The binder covers a surface of the oxidoreductase HTATIP2 made of an exposed strand edge, the loop that follows it, and a neighbouring hydrophobic patch between sheet and helix, rimmed with charged side chains.

The target sequence is: MGSMAVPSSEEQKKQNCFILGASGETGKVFLLEILKQQKFSRVTLIGRRKLNLEGTLYSNVVQEVVDFEKLDESAAAFQGHDVGFCCLGTSRAKAGADGFVRVDRDYVEHAAKLAKAGGCHHFILVSGKGADSSSRFLTLKTKGEVENRIKALGFDRVSIFRPALLLCDRQESHQSDHPPIA

The starting design, a 63-residue minibinder, is: EEEEEEEEEIKVEYKDDNKKKEIIFYLTEPITIKQFARLILYVKDNPDDDKETEELIMEILKQ

Predicted starting complex, target first:
């Protein structure tokens, strides 16, 4: 039995995390950076379909396929994570106004509730520039509303990122020989 | 003659309520997705929100 001292990273088990939205451009870069840095014992991808991941880089990746319309039936997927990274989102063009709100606000809030109940203490949300629950613009209003709902859930830490413009990485150097994360 | 904190296209808002930390990062300047991912991972690994953390975040974003 090793020491239980908190400062000892070798004695304290590395944390577990989940990622929502790993199939998106931001989420797949997140996954690669997390795996390269070896920060976590287990990385769980929670999404609507399995991604095609091949190679030893992904050996500690678990994939949980869920139906976001019946998320309570998948509560087990949200158990035992210390940190949650939420890159889940869609666009009005793809999902329509109601679909956008359902994905970017309702699915996210529901997943965060299940994660909190499952032990997650740090929730990290990718929001957007100008998020404001008082906005007349649906996208900004929805982003502001989900921020407020996440803050109200009572995680020990909440980190909210409001990026303005994210530029594609021109070089696919880390992914050029791997199957696409889709 | 002091080096100005430009507020460098990043504004950080802290809230410490009931020993819970809520931090909002306002990123006003375009960055690559890779830089963004590295910033987020740095923030996760640095739970203290002191001055050093903010300065390092800005340095990451200048790369």

The binder's second strand, K21 to L27, pairs backbone to backbone with target D156 to A164. A binder loop then follows target L165 to L167, and the binder's first helix lays F36, A37, I40 and L41 on the hydrophobic patch. Each mutant is made from the running best, initially this design. All structures here are modeled, and their effects on binding are estimates that no experiment has tested.

The first mutant combines L27F and K44R. Binder L27 ends the strand, hydrogen-bonding to the backbone of target R162 and A164 and resting on P163, while K44 in the binder helix reaches target Q15, F40, V83, H122, I124 and R157. The pair is predicted to weaken binding. R44 keeps the lysine's contacts, but F27 loses the bond to target A164 as it settles against F161, R162 and P163. The ring may fit the strand's end poorly, though neither swap is tested alone.

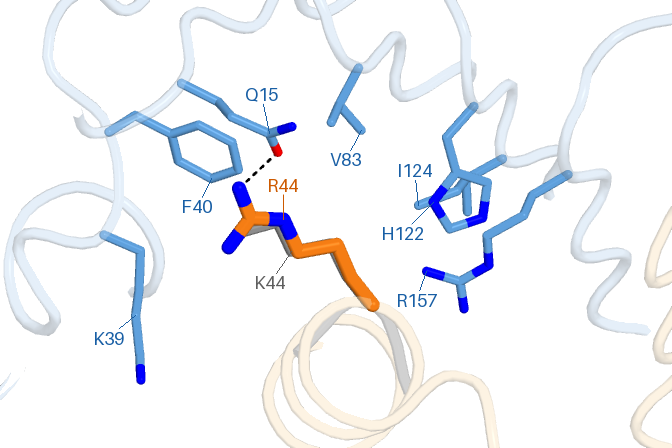
K44R near target Q15, F40 and H122, with the old side chain gray, the new one orange and target residues blue. These views use one predicted model apiece and draw its polar contacts as dashes; a bond that most other predictions lack is treated as absent in the text.

P30N and I31V change the binder loop, where P30 lies against target L165 and L167, and I31 bonds to their backbone and touches L166. This mutant underperforms in silico. N30 only grazes target L167, V31 keeps just the bond to L167, and some strand pairing disappears. A polar, more flexible residue is probably a poor substitute for proline against these leucines.

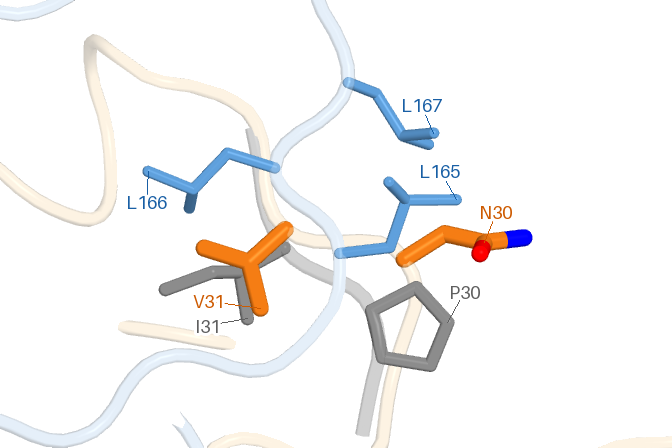
P30N and I31V beside target L165, L166 and L167.

Next come Y26V in the strand and A37K in the helix. Binder Y26 leans on target R162 and hydrogen-bonds to it, and A37 sits against target F30 and E33. Predicted binding is far weaker. No reliable bound arrangement emerges, so there are no new contacts to inspect. Lysine may be too long for the alanine's space, and losing the tyrosine could add to the cost.

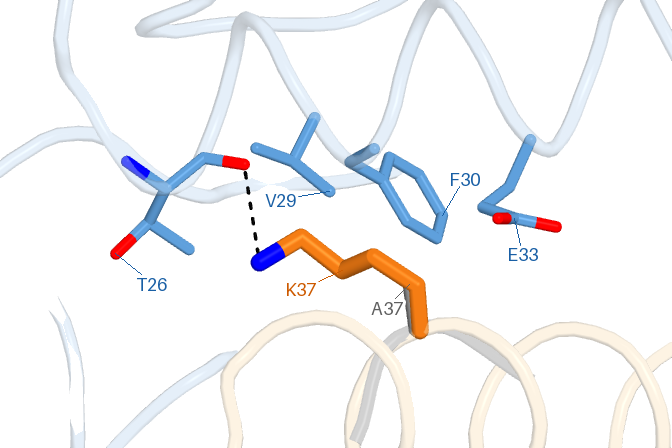
A37K with target T26, V29, F30 and E33.

I33F and A37E both alter the helix. Binder I33 contacts target E25, T26 and V29 and bonds to the backbone of L167, one turn from where A37 meets target F30 and E33. The swaps are predicted to destabilize the complex severely, and the binder cannot be placed with confidence. Both add bulk facing the target helix, so crowding is plausible, perhaps with repulsion between the new glutamate and target E33.

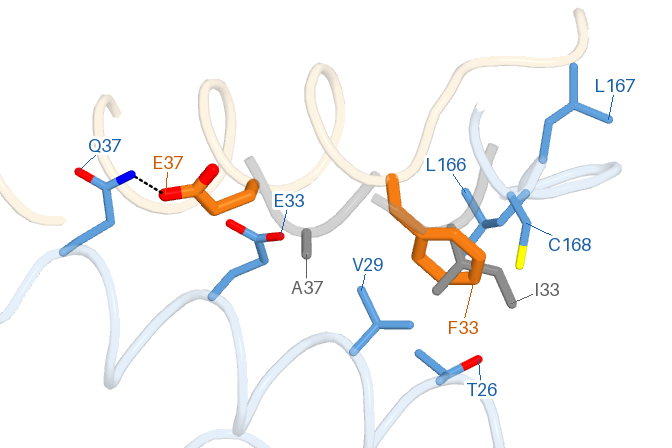
I33F and A37E among target T26, V29, E33 and L167.

E22R replaces a strand residue that rests on target K151, and N46L a loop residue that only brushes target R157. Predicted binding is weaker. R22 stays on target K151 and adds a hydrogen bond to its backbone, while L46 remains marginal. The binder helix gains contacts with target Q37 and K39 but loses others with Q15, H122 and I124. That shift may outweigh the new bond, although its cause is unclear.

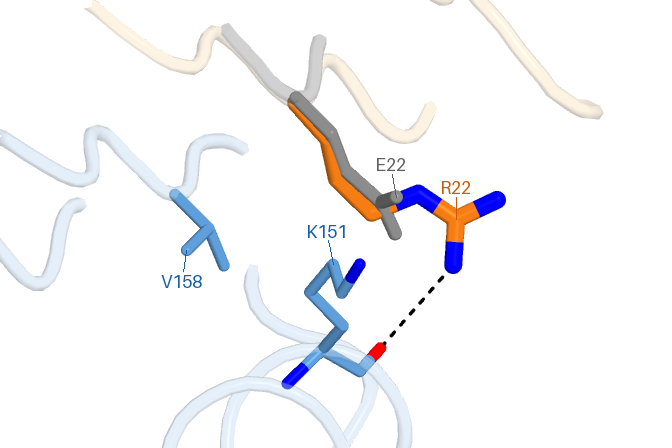
E22R next to target K151 and V158.

I31V returns, now with A37R. The isoleucine holds the target loop from L165 to L167, and the alanine faces target F30 and E33. The combination is predicted to be highly damaging, and the model yields no trustworthy complex. As with lysine and glutamate, a long side chain at binder position 37 accompanies a large loss, which suggests that size matters more there than the sign of the charge.

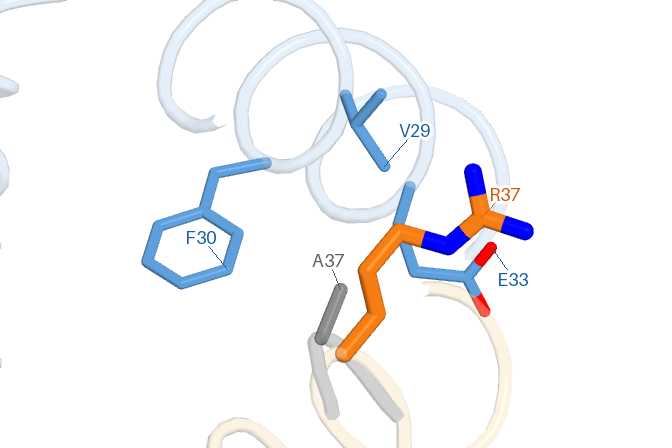
A37R facing target V29, F30 and E33.

Another mutant pairs the same loop swap, I31V, with K34R. Binder K34 touches target E33, makes a backbone hydrogen bond with D169 and lies near the like-charged K36. Predicted binding is essentially unchanged, and the running best stays. V31 keeps the backbone bonds to target L165 and L167 but leaves L166, and R34 makes only glancing contacts. Valine thus seems acceptable here, pointing to its partners as the likelier culprits in the earlier mutants.

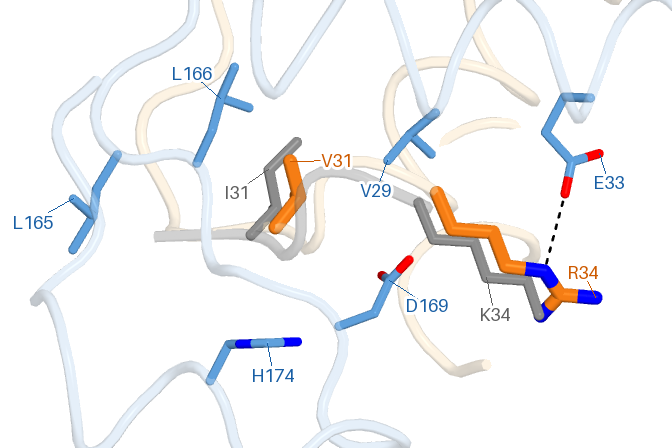
I31V and K34R near target E33, L165, L166 and D169.

K20R and K34Q replace the loop lysine lying on target G154 and F155 and the helix lysine beside target E33, K36 and D169. They are predicted to be tolerated, without a gain, and are not kept. R20 trades its packing for a hydrogen bond to the backbone of target K151, and Q34 touches target V29 and bonds to E33. These rim positions appear to accept alternative polar contacts.

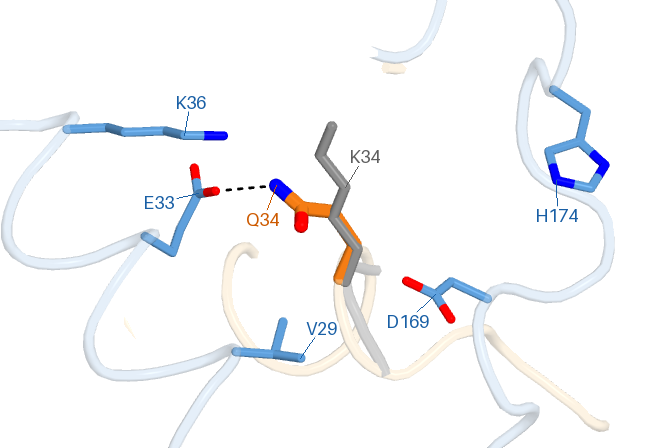
K34Q with target V29, E33, K36 and D169.

K21H and L27Y sit at opposite ends of the binder strand. K21 pairs with the backbone of target D156 and V158, and L27 with that of R162 and A164. The mutant is predicted to destabilize the complex. H21 retains only the bond to target V158, and Y27 touches P163 and L166 but gives up its backbone pairing. The strand seems to fray at both ends, echoing the loss seen with phenylalanine at position 27.

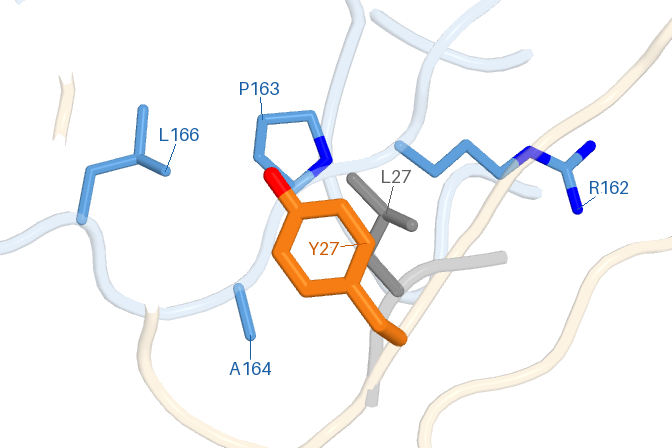
L27Y beside target R162, P163, A164 and L166.

In the helix, I33K changes the residue on target E25, T26 and V29, and F36L the ring that spans target T26, V126, F161, P163 and L166. Predicted binding is about the same, so neither swap is carried forward. K33 keeps those neighbours and adds target L166, though the backbone bond to L167 goes, while L36 reaches only F161 and L166. Lysine's hydrocarbon stem may stand in for isoleucine, but the contacts do not explain why the losses cost so little.

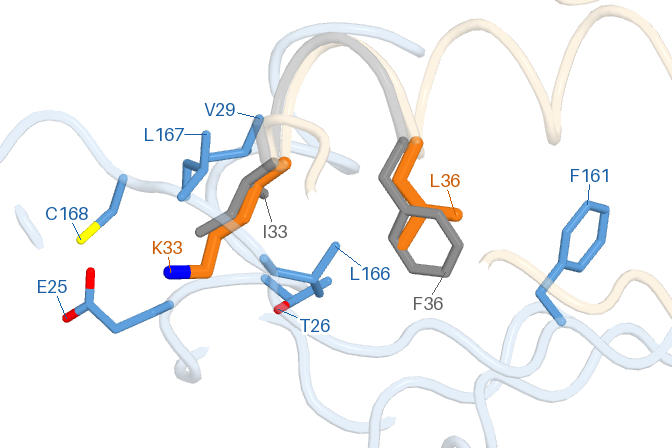
I33K and F36L among target E25, T26, V29, F161 and L166.

F25Y and R38K follow. Binder F25 pairs with the backbone of target I160 and R162 and lies on F161, and R38 in the helix forms a salt bridge with target E33. This mutant is predicted to strengthen binding and becomes the running best, carrying both swaps forward. Y25 preserves the phenylalanine's contacts, K38 touches target E33 without the salt bridge, and binder L41 picks up target Q37. These changes offer no clear reason for the gain, and neither swap can be credited alone.

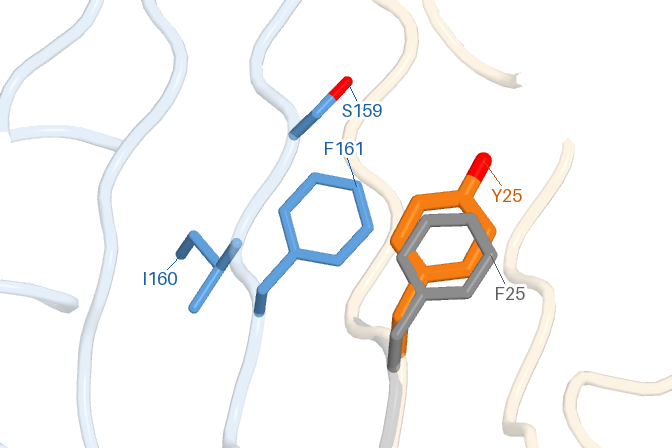
F25Y alongside target S159, I160 and F161.

E8Q alters a loop residue with no lasting target contact, while Y25N replaces the new tyrosine, paired with the target strand and resting on F161. The mutant underperforms the running best in silico. Q8 remains uninvolved. N25 hydrogen-bonds to target R162 but loses the backbone pairing and the F161 contact, and binder K21 and I23 lose their bonds to target V158. An aromatic residue probably steadies this strand better than asparagine, which is a poor strand former.

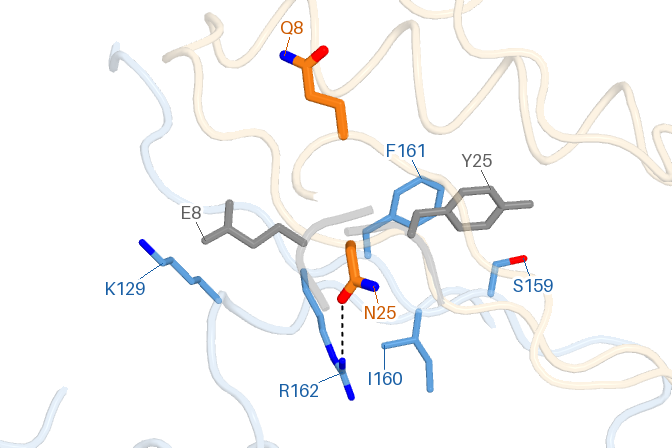
Y25N and E8Q, shown with target I160, F161 and R162.

L27A is tried with D45L. Binder L27 lies on target R162 and P163 at the end of the paired strand, and D45 in the helix forms a salt bridge with target K39. Predicted binding is much weaker, with no dependable placement of the binder. Alanine offers less hydrophobic surface and leucine cannot pair with a charge, so either loss, or both, could be responsible.

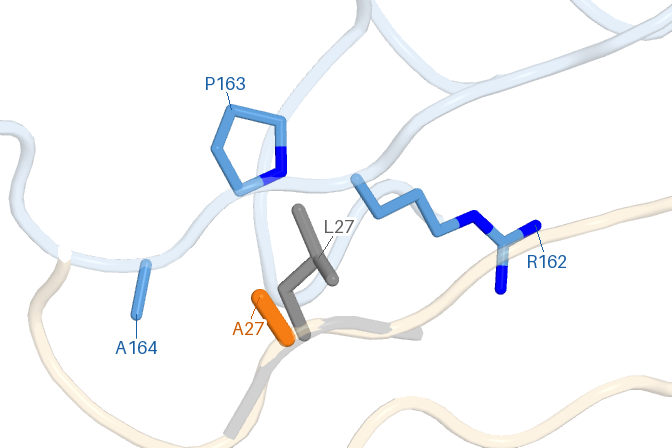
L27A by target R162, P163 and A164.

E8D and P47R are both loop swaps. Binder E8 has no steady partner on the target, and P47 only skims target R157. Together they are predicted to weaken binding. Neither new residue holds a target contact, and binder K44 gains one with target V83, so the contacts explain little. Removing proline may loosen the loop, or arginine may be unwelcome near the positive target R157.

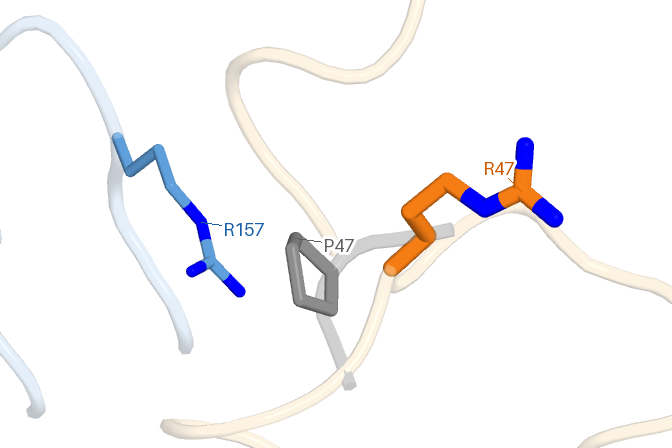
P47R and target R157.

P30G and D45N replace the proline against target L165 and L167 and the aspartate paired with target K39. The swaps are predicted to destabilize the complex greatly. G30 scarcely reaches target L165. N45 still touches target K39 and hydrogen-bonds to Q37, but the salt bridge is gone. Lost loop packing and lost charge pairing are both plausible causes, each consistent with the earlier mutant at that position.

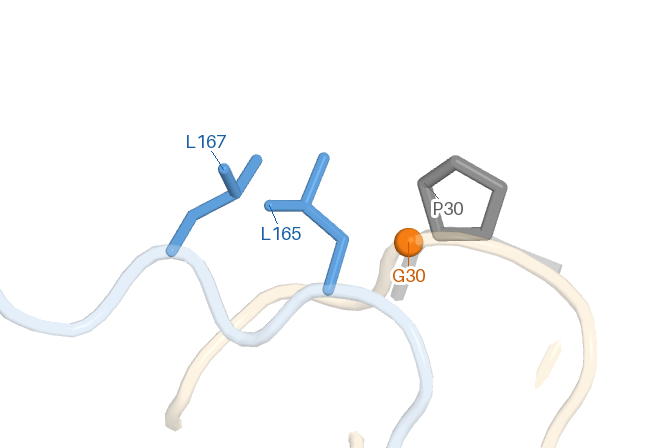
P30G next to target L165 and L167.

I23V comes with K44W. Binder I23 pairs with the backbone of target V158 and I160, while K44 lies across target F40, H122 and I124 and hydrogen-bonds with Q15 and R157. This mutant outperforms the running best in silico and takes its place. V23 keeps the strand pairing. W44 keeps the hydrogen bonds and nestles among target Q15, K39, F40, V83, F85 and H122. The broad indole probably fills this largely hydrophobic pocket better than lysine or arginine, although the valine may also contribute.

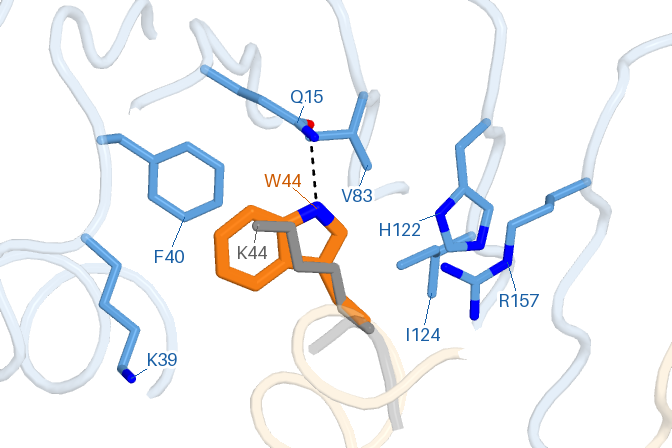
K44W among target Q15, K39, F40, V83 and H122.

A37S and P47I change the alanine against target F30 and E33 and the proline at the fringe of target R157. The pair is predicted to be damaging. S37 keeps the alanine's neighbours, I47 rests on target R157 and binder D48 gains a salt bridge to it, but binder I40 loses target I124, and some packing near the start of the strand goes too. A hydroxyl may be costly in the snug site at position 37, though the proline swap could matter as well.

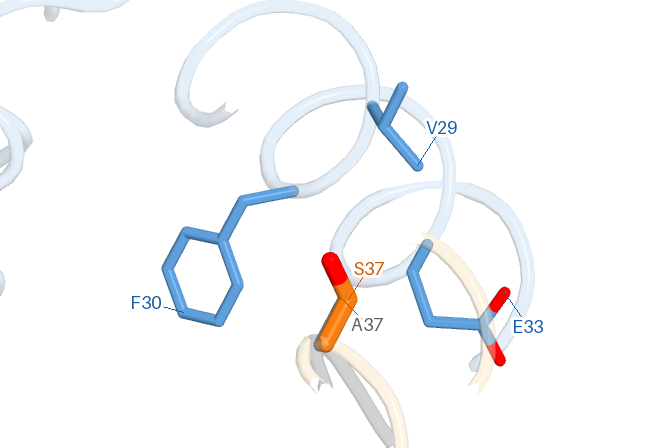
A37S with target V29, F30 and E33.

The best design overall carries I23V, F25Y, R38K and K44W. Its predicted binding is stronger than that of the starting design, and its interface is modeled with confidence.

Its sequence is: EEEEEEEEEIKVEYKDDNKKKEVIYYLTEPITIKQFAKLILYVWDNPDDDKETEELIMEILKQ

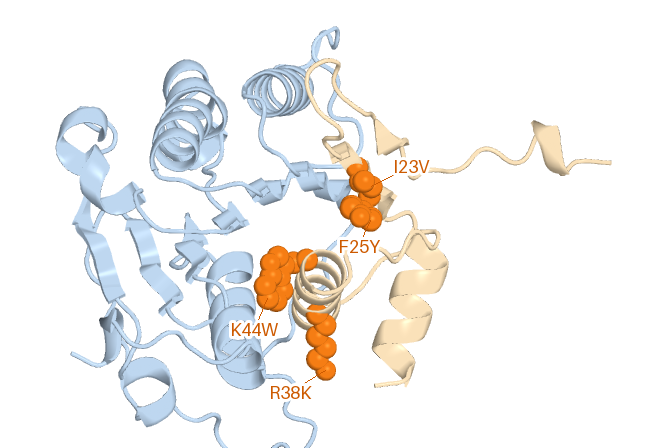
The final complex, with the target pale blue, the binder pale orange and the side chains that differ from the start as orange spheres.

Against this target, the predictions favor a binder strand that stays paired from target D156 to A164. That goes with a β-branched residue at binder position 23, an aromatic at 25 over target F161, and leucine at 27 in preference to a ring or alanine. In the following loop they favor proline at 30 against the target's leucines, with isoleucine or valine at 31 keeping the backbone bonds.

On the binder helix, they favor alanine at 37, tryptophan at 44 in the pocket around target F40 and F85, and aspartate at 45 opposite target K39. Binder I40 and L41 cover the hydrophobic patch but are never varied, while positions 20, 33, 34, 36 and 38 show some latitude. Because every mutant carries two swaps, these preferences are inferences. The predictions argue most strongly against long, charged side chains at 37, and also against changes that fray the strand, remove the proline at 30 or give up the charge at 45.